Scientist: The target is a cupin domain protein: MTSLATPSRGSTEVSAWTVAMEPGAAGPLHAMDREQLWVPLSGAITVTTDDGTRRIGPGRAAILPAGENRRIATSGTAPAEVLVCMANGGRATVADTGEVRPLHWAG

The starting binder is a nanobody, numbered sequentially along its chain: EVKLVESGGGLVQPGGSLRLSCAASGSVYGLAEIGWYRQTPGKQRDLVADITTDGDTVYGDSVKGRFTISRDNTKNTVYLQMNSLKPEDTAVYYCYGLTPLLAVYWGQGTQVTVSS

Structure prediction before any mutation:
Amino acid sequence: MTSLATPSRGSTEVSAWTVAMEPGAAGPLHAMDREQLWVPLSGAITVTTDDGTRRIGPGRAAILPAGENRRIATSGTAPAEVLVCMANGGRATVADTGEVRPLHWAG
Amino acid sequence: EVKLVESGGGLVQPGGSLRLSCAASGSVYGLAEIGWYRQTPGKQRDLVADITTDGDTVYGDSVKGRFTISRDNTKNTVYLQMNSLKPEDTAVYYCYGLTPLLAVYWGQGTQVTVSS
Repeated sequence: MTSLATPSRGSTEVSAWTVAMEPGAAGPLHAMDREQLWVPLSGAITVTTDDGTRRIGPGRAAILPAGENRRIATSGTAPAEVLVCMANGGRATVADTGEVRPLHWAG
Repeated sequence: EVKLVESGGGLVQPGGSLRLSCAASGSVYGLAEIGWYRQTPGKQRDLVADITTDGDTVYGDSVKGRFTISRDNTKNTVYLQMNSLKPEDTAVYYCYGLTPLLAVYWGQGTQVTVSS
């Protein structure tokens, strides 16, 4: 993954980074205390919430509200590359453990 | 999948030094950060040091100025140089890795004992 804009790189309000996601990549159910945009540049992702699973490909964006539990994974057999944007200082809460974690790559 | 293996722990006198190593294998290029937590019995794991894929470092307040984290990308290995060790640094030290999707990997831990 690659950090593009962060407070340590001079941003004052917004952090941005790219994620390279291999087929089968997935994370745990979690929520952020900031809204995030997940914008596929190539490939596709799935976003799973209590309301079900959405598949998002290039030309579209996932808008992930603060406080909403979600799980994010690569969709299908192709890798994905995704641009992520978030207001500075976002912290994650992992649903299974209750752990609150800063995103050091976004700081 | 990522596998993390720590080494370098042991017994040392106050004021001494140790160097911990964490060898990472598997899908290591998927990690956003890798680093060290430590735990004393009955307490939660505390951040010791962390290094991002871009080389940015974060340290816990109690170790700033004494500990240095570094990474050798050619060996997929992270090092923790611990200088000026104190009895309060006695703990099990765990290597950890975190993906941009927030998946977490932990090593088995290595004991560091600073005799008082």

Colleague: The structures and outcomes here are all model predictions, so experiments might show something different.

Scientist: Is the design with A to L at position 32 and E to I at position 33 worse at binding than the starting nanobody?

Colleague: Yes, it is predicted to be far worse. Originally, these CDR1 residues both touch target W105, while binder A32 also meets target M1 and binder E33 hydrogen-bonds to target H104. Isoleucine's side chain cannot make those bonds, and leucine may crowd the site, but no reliable pose emerges to confirm either idea.

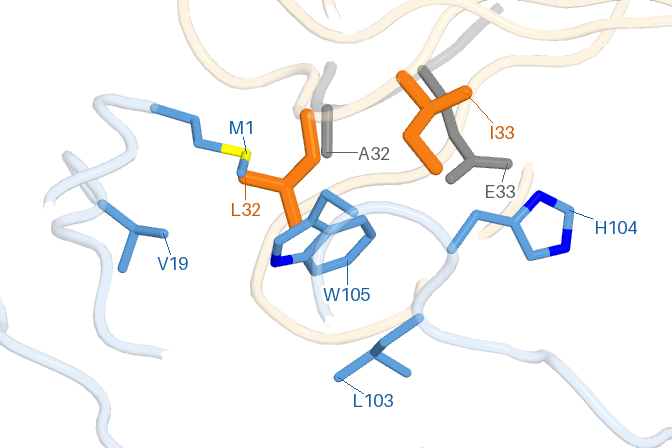
Swaps A to L at position 32 and E to I at position 33 near target M1, H104 and W105, with old side chains gray, new ones orange and target residues blue. In every panel, a dashed line is a polar contact in that particular model; only those that persist from model to model count as bonds in the text.

Scientist: Should T to L at position 99 with P to Y at position 100 be considered a downgrade?

Colleague: Yes, a large predicted downgrade. In CDR3, binder T99 only grazes target W105, while binder P100 rests against target M1 and V19. Losing proline may loosen the loop, though the new design cannot be placed with confidence.

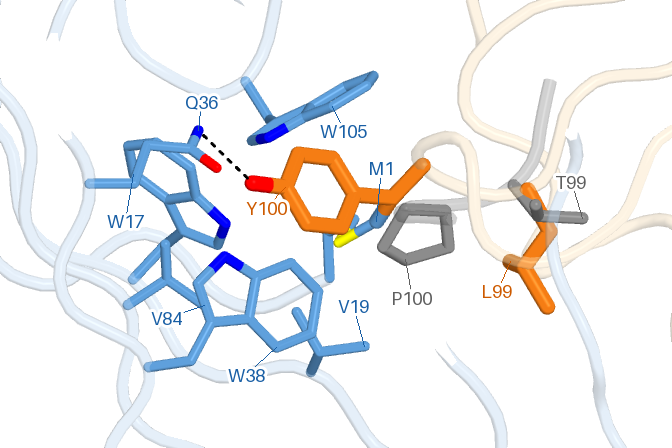
Swaps T to L at position 99 and P to Y at position 100, near target M1, V19 and W105.

Scientist: Up, down or flat: binding after Y to K at position 96 and P to I at position 100?

Colleague: Far down, in the prediction. Binder Y96 brushes target R101, so lysine could bring like charges together, and the proline is gone again. Without a dependable pose, the cause stays open.

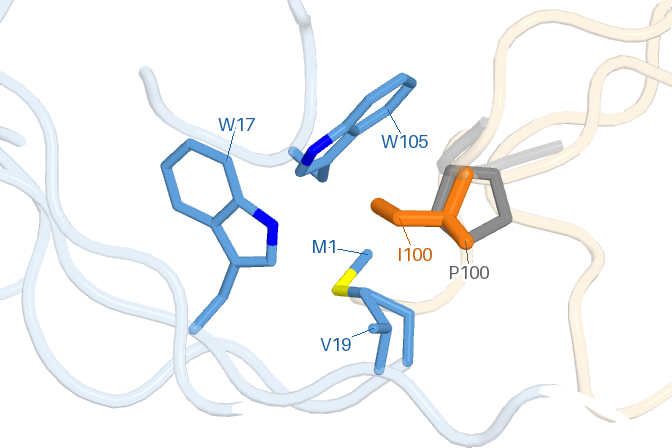
The swap P to I at position 100, near target M1, V19 and W105.

Scientist: Are Y to L at position 96 and L to S at position 102 likely to make the binder stickier?

Colleague: Yes, it is predicted to be stickier, and it becomes the template for further swaps. Binder L96 settles against target R101, which also gains packing and a hydrogen bond from the binder's framework Y37. Binder S102 gives up leucine's contact with target P28 but hydrogen-bonds to target H30. The smaller residue at 96 may let the arginine fit better, though neither swap can take sole credit.

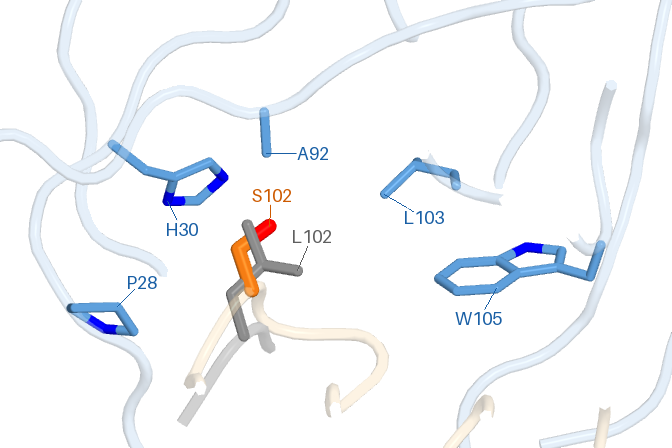
The swap L to S at position 102, near target P28 and H30.

Scientist: Does S to I at position 102 weaken or strengthen that template's grip?

Colleague: It strengthens the predicted grip, so this is the new template. Isoleucine loses the hydrogen bond to target H30 but still lies against it, and also reaches target A92 and L103. Covering this largely nonpolar patch seems worth more than the bond.

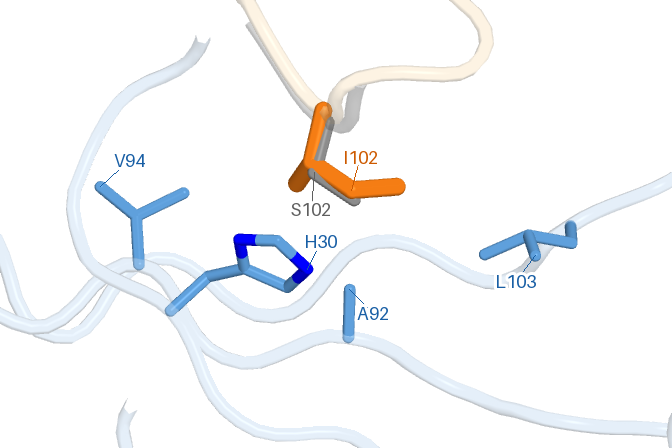
The swap S to I at position 102, near target H30, A92 and L103.

Scientist: Is the design with L to F at position 96 and P to L at position 100 worse at binding than the template?

Colleague: Yes, far worse as modelled. Both positions keep their partners, and binder L100 adds target W105. However, binder A32 loses target M1 and binder L98 loses target R101, which suggests that the larger side chains displace their neighbours.

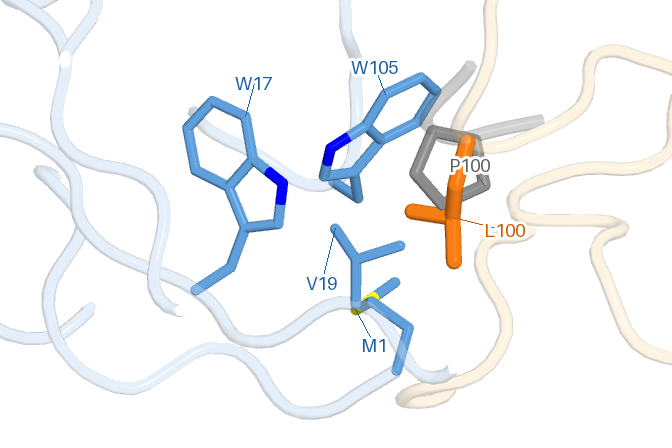
The swap P to L at position 100, near target M1, V19 and W105.

Scientist: Would Y to S at position 29 with D to Q at position 54 count as a downgrade?

Colleague: No, a predicted upgrade, and both swaps join the template. In CDR2, binder Q54 gives up aspartate's salt bridge to target R9, but lies along target T2 and S3 and adds a hydrogen bond to the S3 backbone. Binder D56 takes over the salt bridge, and binder E33 gains a bond to the backbone of target W105. Position 29 has no steady contact before or after, though an indirect contribution is possible.

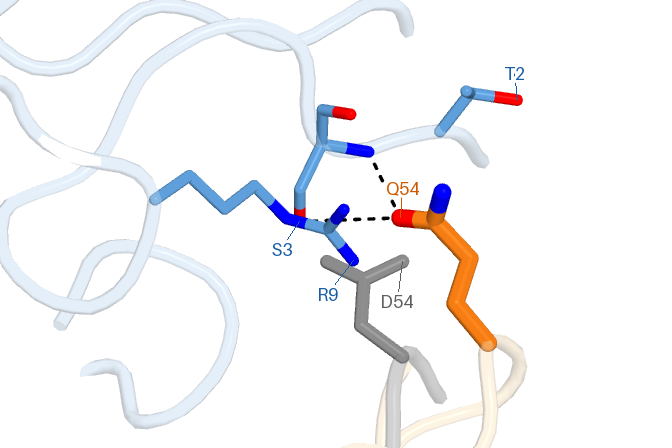
The swap D to Q at position 54, near target T2, S3 and R9.

Scientist: Up, down or flat: binding after E to D at position 33 and L to S at position 98?

Colleague: Sharply down, as computed. Binder D33 still hydrogen-bonds to target H104 but loses glutamate's bonds to the backbone of target H104 and W105, probably for lack of reach. Binder S98 keeps target W105 but loses target R101, as does binder Y37.

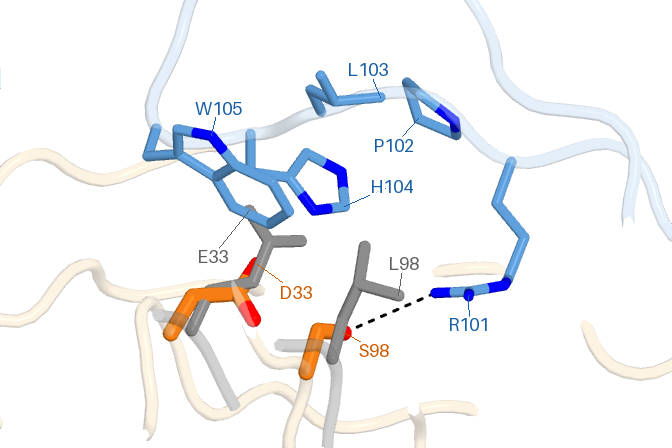
Swaps E to D at position 33 and L to S at position 98, near target R101, H104 and W105.

Scientist: Are E to S at position 33 and Q to D at position 54 likely to make the binder stickier?

Colleague: No, it is expected to be much less sticky. Binder S33 only skims target W105, with none of glutamate's hydrogen bonds. Binder D54 regains its salt bridge to target R9, but binder D56 loses its own, and glutamine's packing on target T2 and S3 disappears.

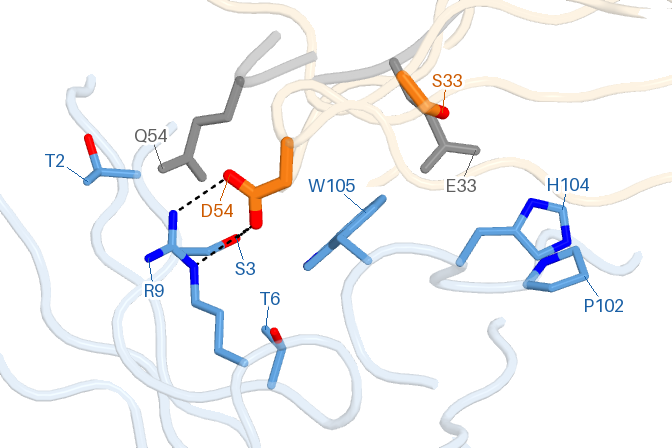
Swaps E to S at position 33 and Q to D at position 54, near target S3, R9, H104 and W105.

Scientist: Does P to W at position 100, alone, weaken or strengthen the grip?

Colleague: It greatly weakens the predicted grip. Tryptophan keeps target M1 and V19 and adds target W17 and W105, yet binder A32 parts from target M1, and binder L47 from target H104. Proline's compact, rigid ring probably matters more here than extra surface.

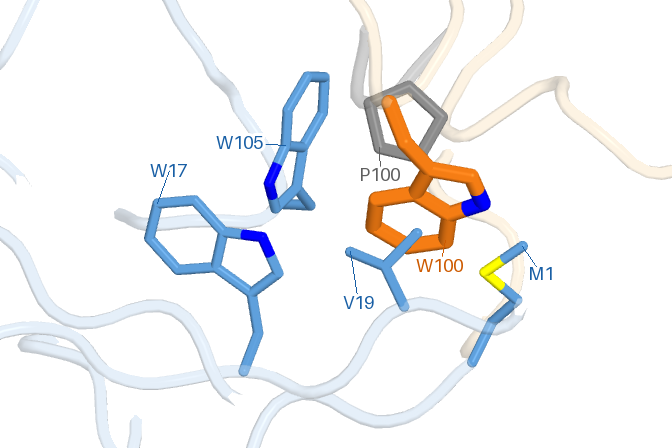
The swap P to W at position 100, near target M1, W17, V19 and W105.

Scientist: Is the design with P to I at position 100 and L to D at position 101 worse at binding?

Colleague: Yes, it is predicted to be far worse, with no trustworthy pose. In the template, binder L101 sits in a nonpolar pocket formed by target M21, A25, A26, W38 and I72. Burying a charge there would probably be costly, on top of losing the proline.

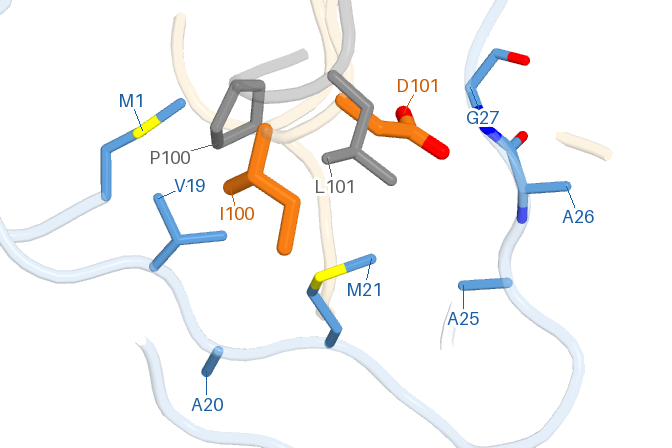
Swaps P to I at position 100 and L to D at position 101, near target V19, M21 and A25.

Scientist: Should we consider P to L at position 100 with L to N at position 101 a downgrade?

Colleague: Yes, a steep one in the prediction, and the placement is again uncertain. Asparagine is neutral, but its amide needs polar partners that the pocket is unlikely to supply. That cost cannot be separated from the proline swap.

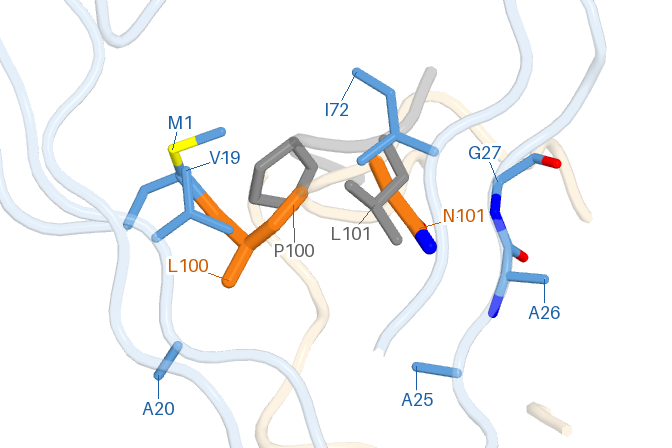
Swaps P to L at position 100 and L to N at position 101, near target V19, A25 and I72.

Scientist: Up, down or flat: binding after E to H at position 33 and D to Y at position 56?

Colleague: Predicted binding goes far down. Binder H33 still touches target H104 and W105 but makes none of glutamate's hydrogen bonds. Binder Y56 trades the salt bridge to target R9 for contact with target S8 and G107. Packing appears to be a poor substitute for these polar links.

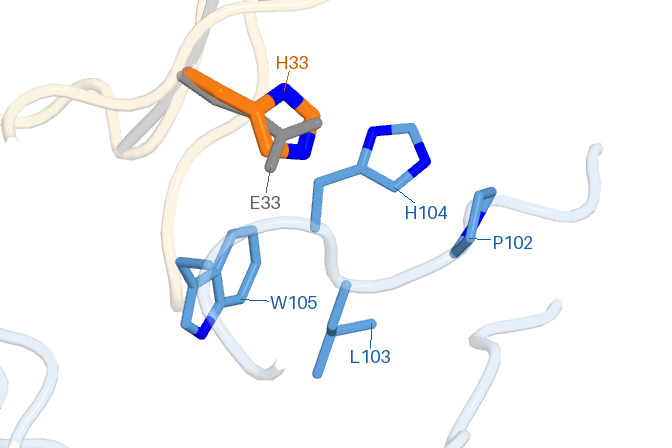
The swap E to H at position 33, near target H104 and W105.

Scientist: Is A to V at position 32 likely to make the binder stickier?

Colleague: No, much less sticky as modelled. Valine touches target M1 and W105 just as alanine does, but binder P100 loses target M1, and binder Y37 and L98 lose packing against target R101. Even a little extra bulk here seems to shift the wider interface.

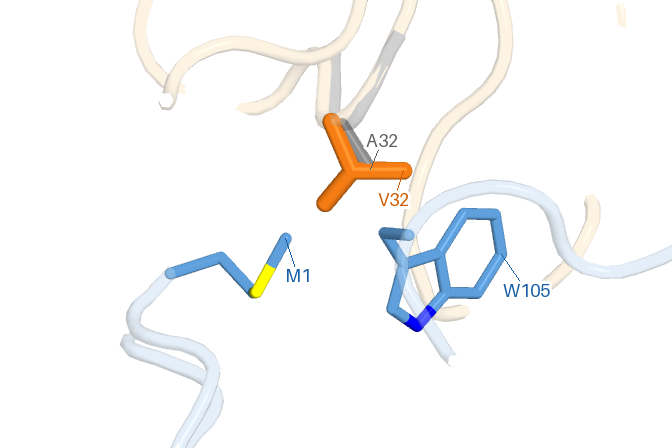
The swap A to V at position 32, near target M1 and W105.

Scientist: Does L to I at position 96 weaken or strengthen the grip?

Colleague: It weakens the computed grip. Leucine rests against target R101, whereas isoleucine hardly reaches it. The two are the same size, so where the side chain branches probably matters.

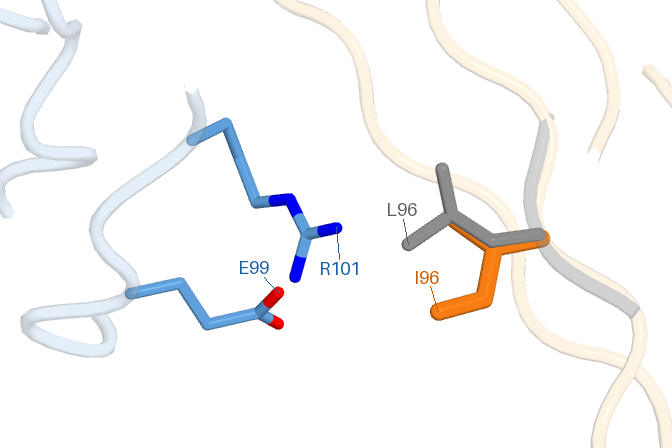
The swap L to I at position 96, near target E99 and R101.

Scientist: Is the design with E to R at position 33 and D to S at position 50 worse at binding than the template?

Colleague: Yes, far worse by prediction. Binder E33 and D50 both hydrogen-bond to target H104, and this design removes both acids while adding a long, positive side chain. That plausibly dismantles the histidine's site, although there is no credible pose to inspect.

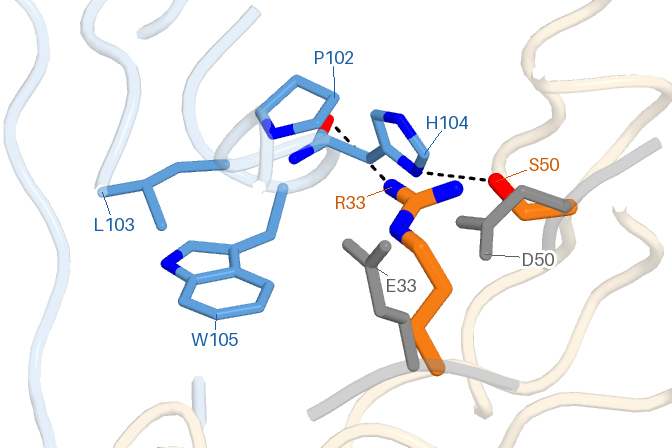
Swaps E to R at position 33 and D to S at position 50, near target H104 and W105.

Scientist: Does L to I at position 101 amount to a downgrade?

Colleague: Yes, a predicted downgrade. Isoleucine keeps all of leucine's pocket partners and adds target G27. Some contacts appear elsewhere, but binder E33 loses its bond to the backbone of target W105, and binder Y37 and L47 lose packing. Fitting the differently branched side chain may nudge the whole binder.

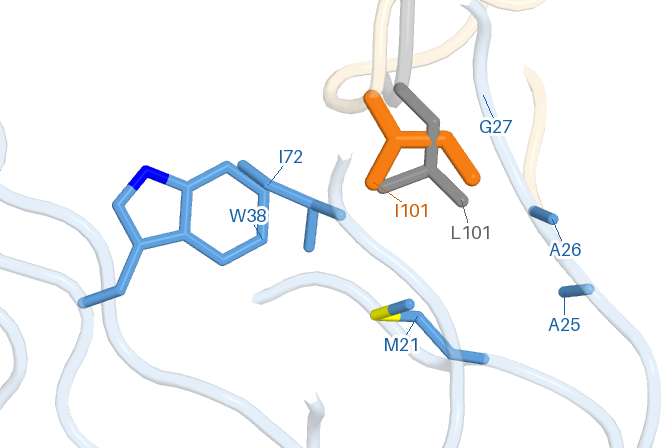
The swap L to I at position 101, near target M21, G27, W38 and I72.

Scientist: Up, down or flat: binding after P to L at position 100 and V to N at position 104?

Colleague: Far down in the model, with no convincing pose. In the template, binder V104 leans on target R101. Asparagine may pack less well there, but losing the proline could be enough by itself.

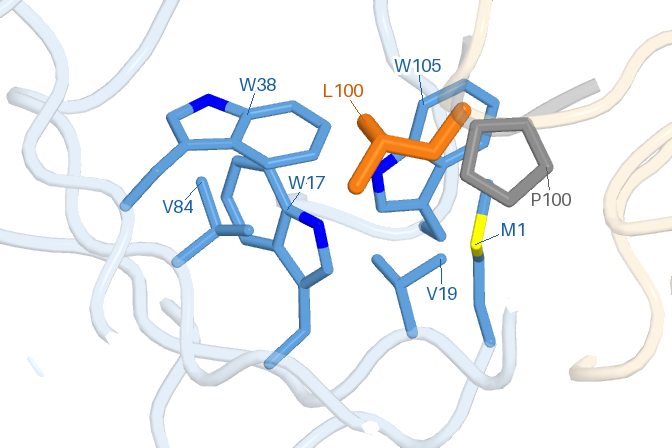
The swap P to L at position 100, near target M1, V19 and W105.

Scientist: Are T to A at position 52 and A to G at position 103 likely to make the binder stickier?

Colleague: No, it is predicted to be less sticky. Binder A52 still meets target W105, and binder G103 grazes target P28 as alanine does, so the contacts do not explain the drop.

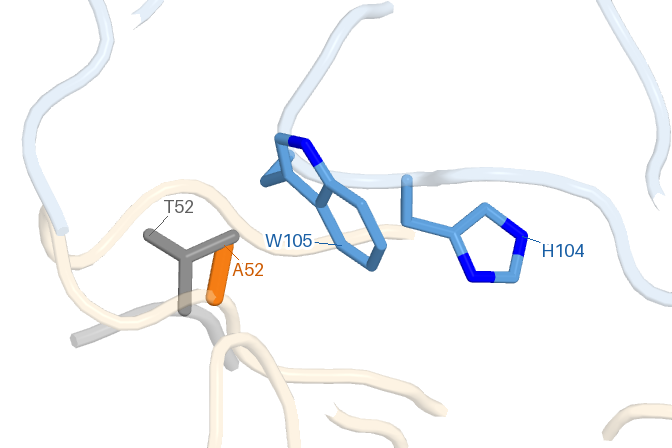
The swap T to A at position 52, near target H104 and W105.

Scientist: Which design comes out best overall?

Colleague: The template carrying Y to S at position 29, D to Q at position 54, Y to L at position 96 and L to I at position 102. It is predicted to bind far better than the start, with a confidently modelled interface.

Its sequence is: EVKLVESGGGLVQPGGSLRLSCAASGSVSGLAEIGWYRQTPGKQRDLVADITTQGDTVYGDSVKGRFTISRDNTKNTVYLQMNSLKPEDTAVYYCLGLTPLIAVYWGQGTQVTVSS

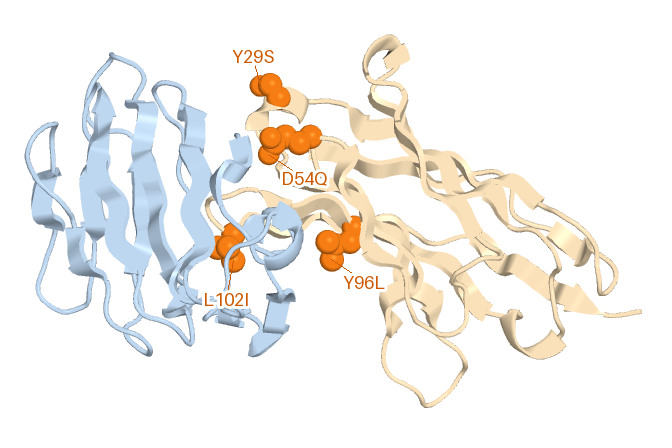
The whole final complex, with the target pale blue, the binder pale orange and side chains that differ from the start as orange spheres.

Scientist: What does this target want from a binder?

Colleague: The predictions favor a nonpolar CDR3 of a particular shape: binder P100 against target M1 and V19, binder L101 in the pocket around target W38, and binder I102 on target H30 and A92. Target R101 is flanked by binder L96, L98 and Y37.

They also favor polar side chains with the reach to bond. Binder E33 and D50 hold target H104, binder Q54 bonds to target S3, and binder D56 pairs with target R9, although the evidence for these comes from paired swaps.

They disfavor enlarging binder A32, replacing P100 or E33, putting polar residues at 101, or exchanging leucine for isoleucine at 96 or 101. A side chain that touches more of the target can still lower predicted binding, apparently by unsettling contacts elsewhere.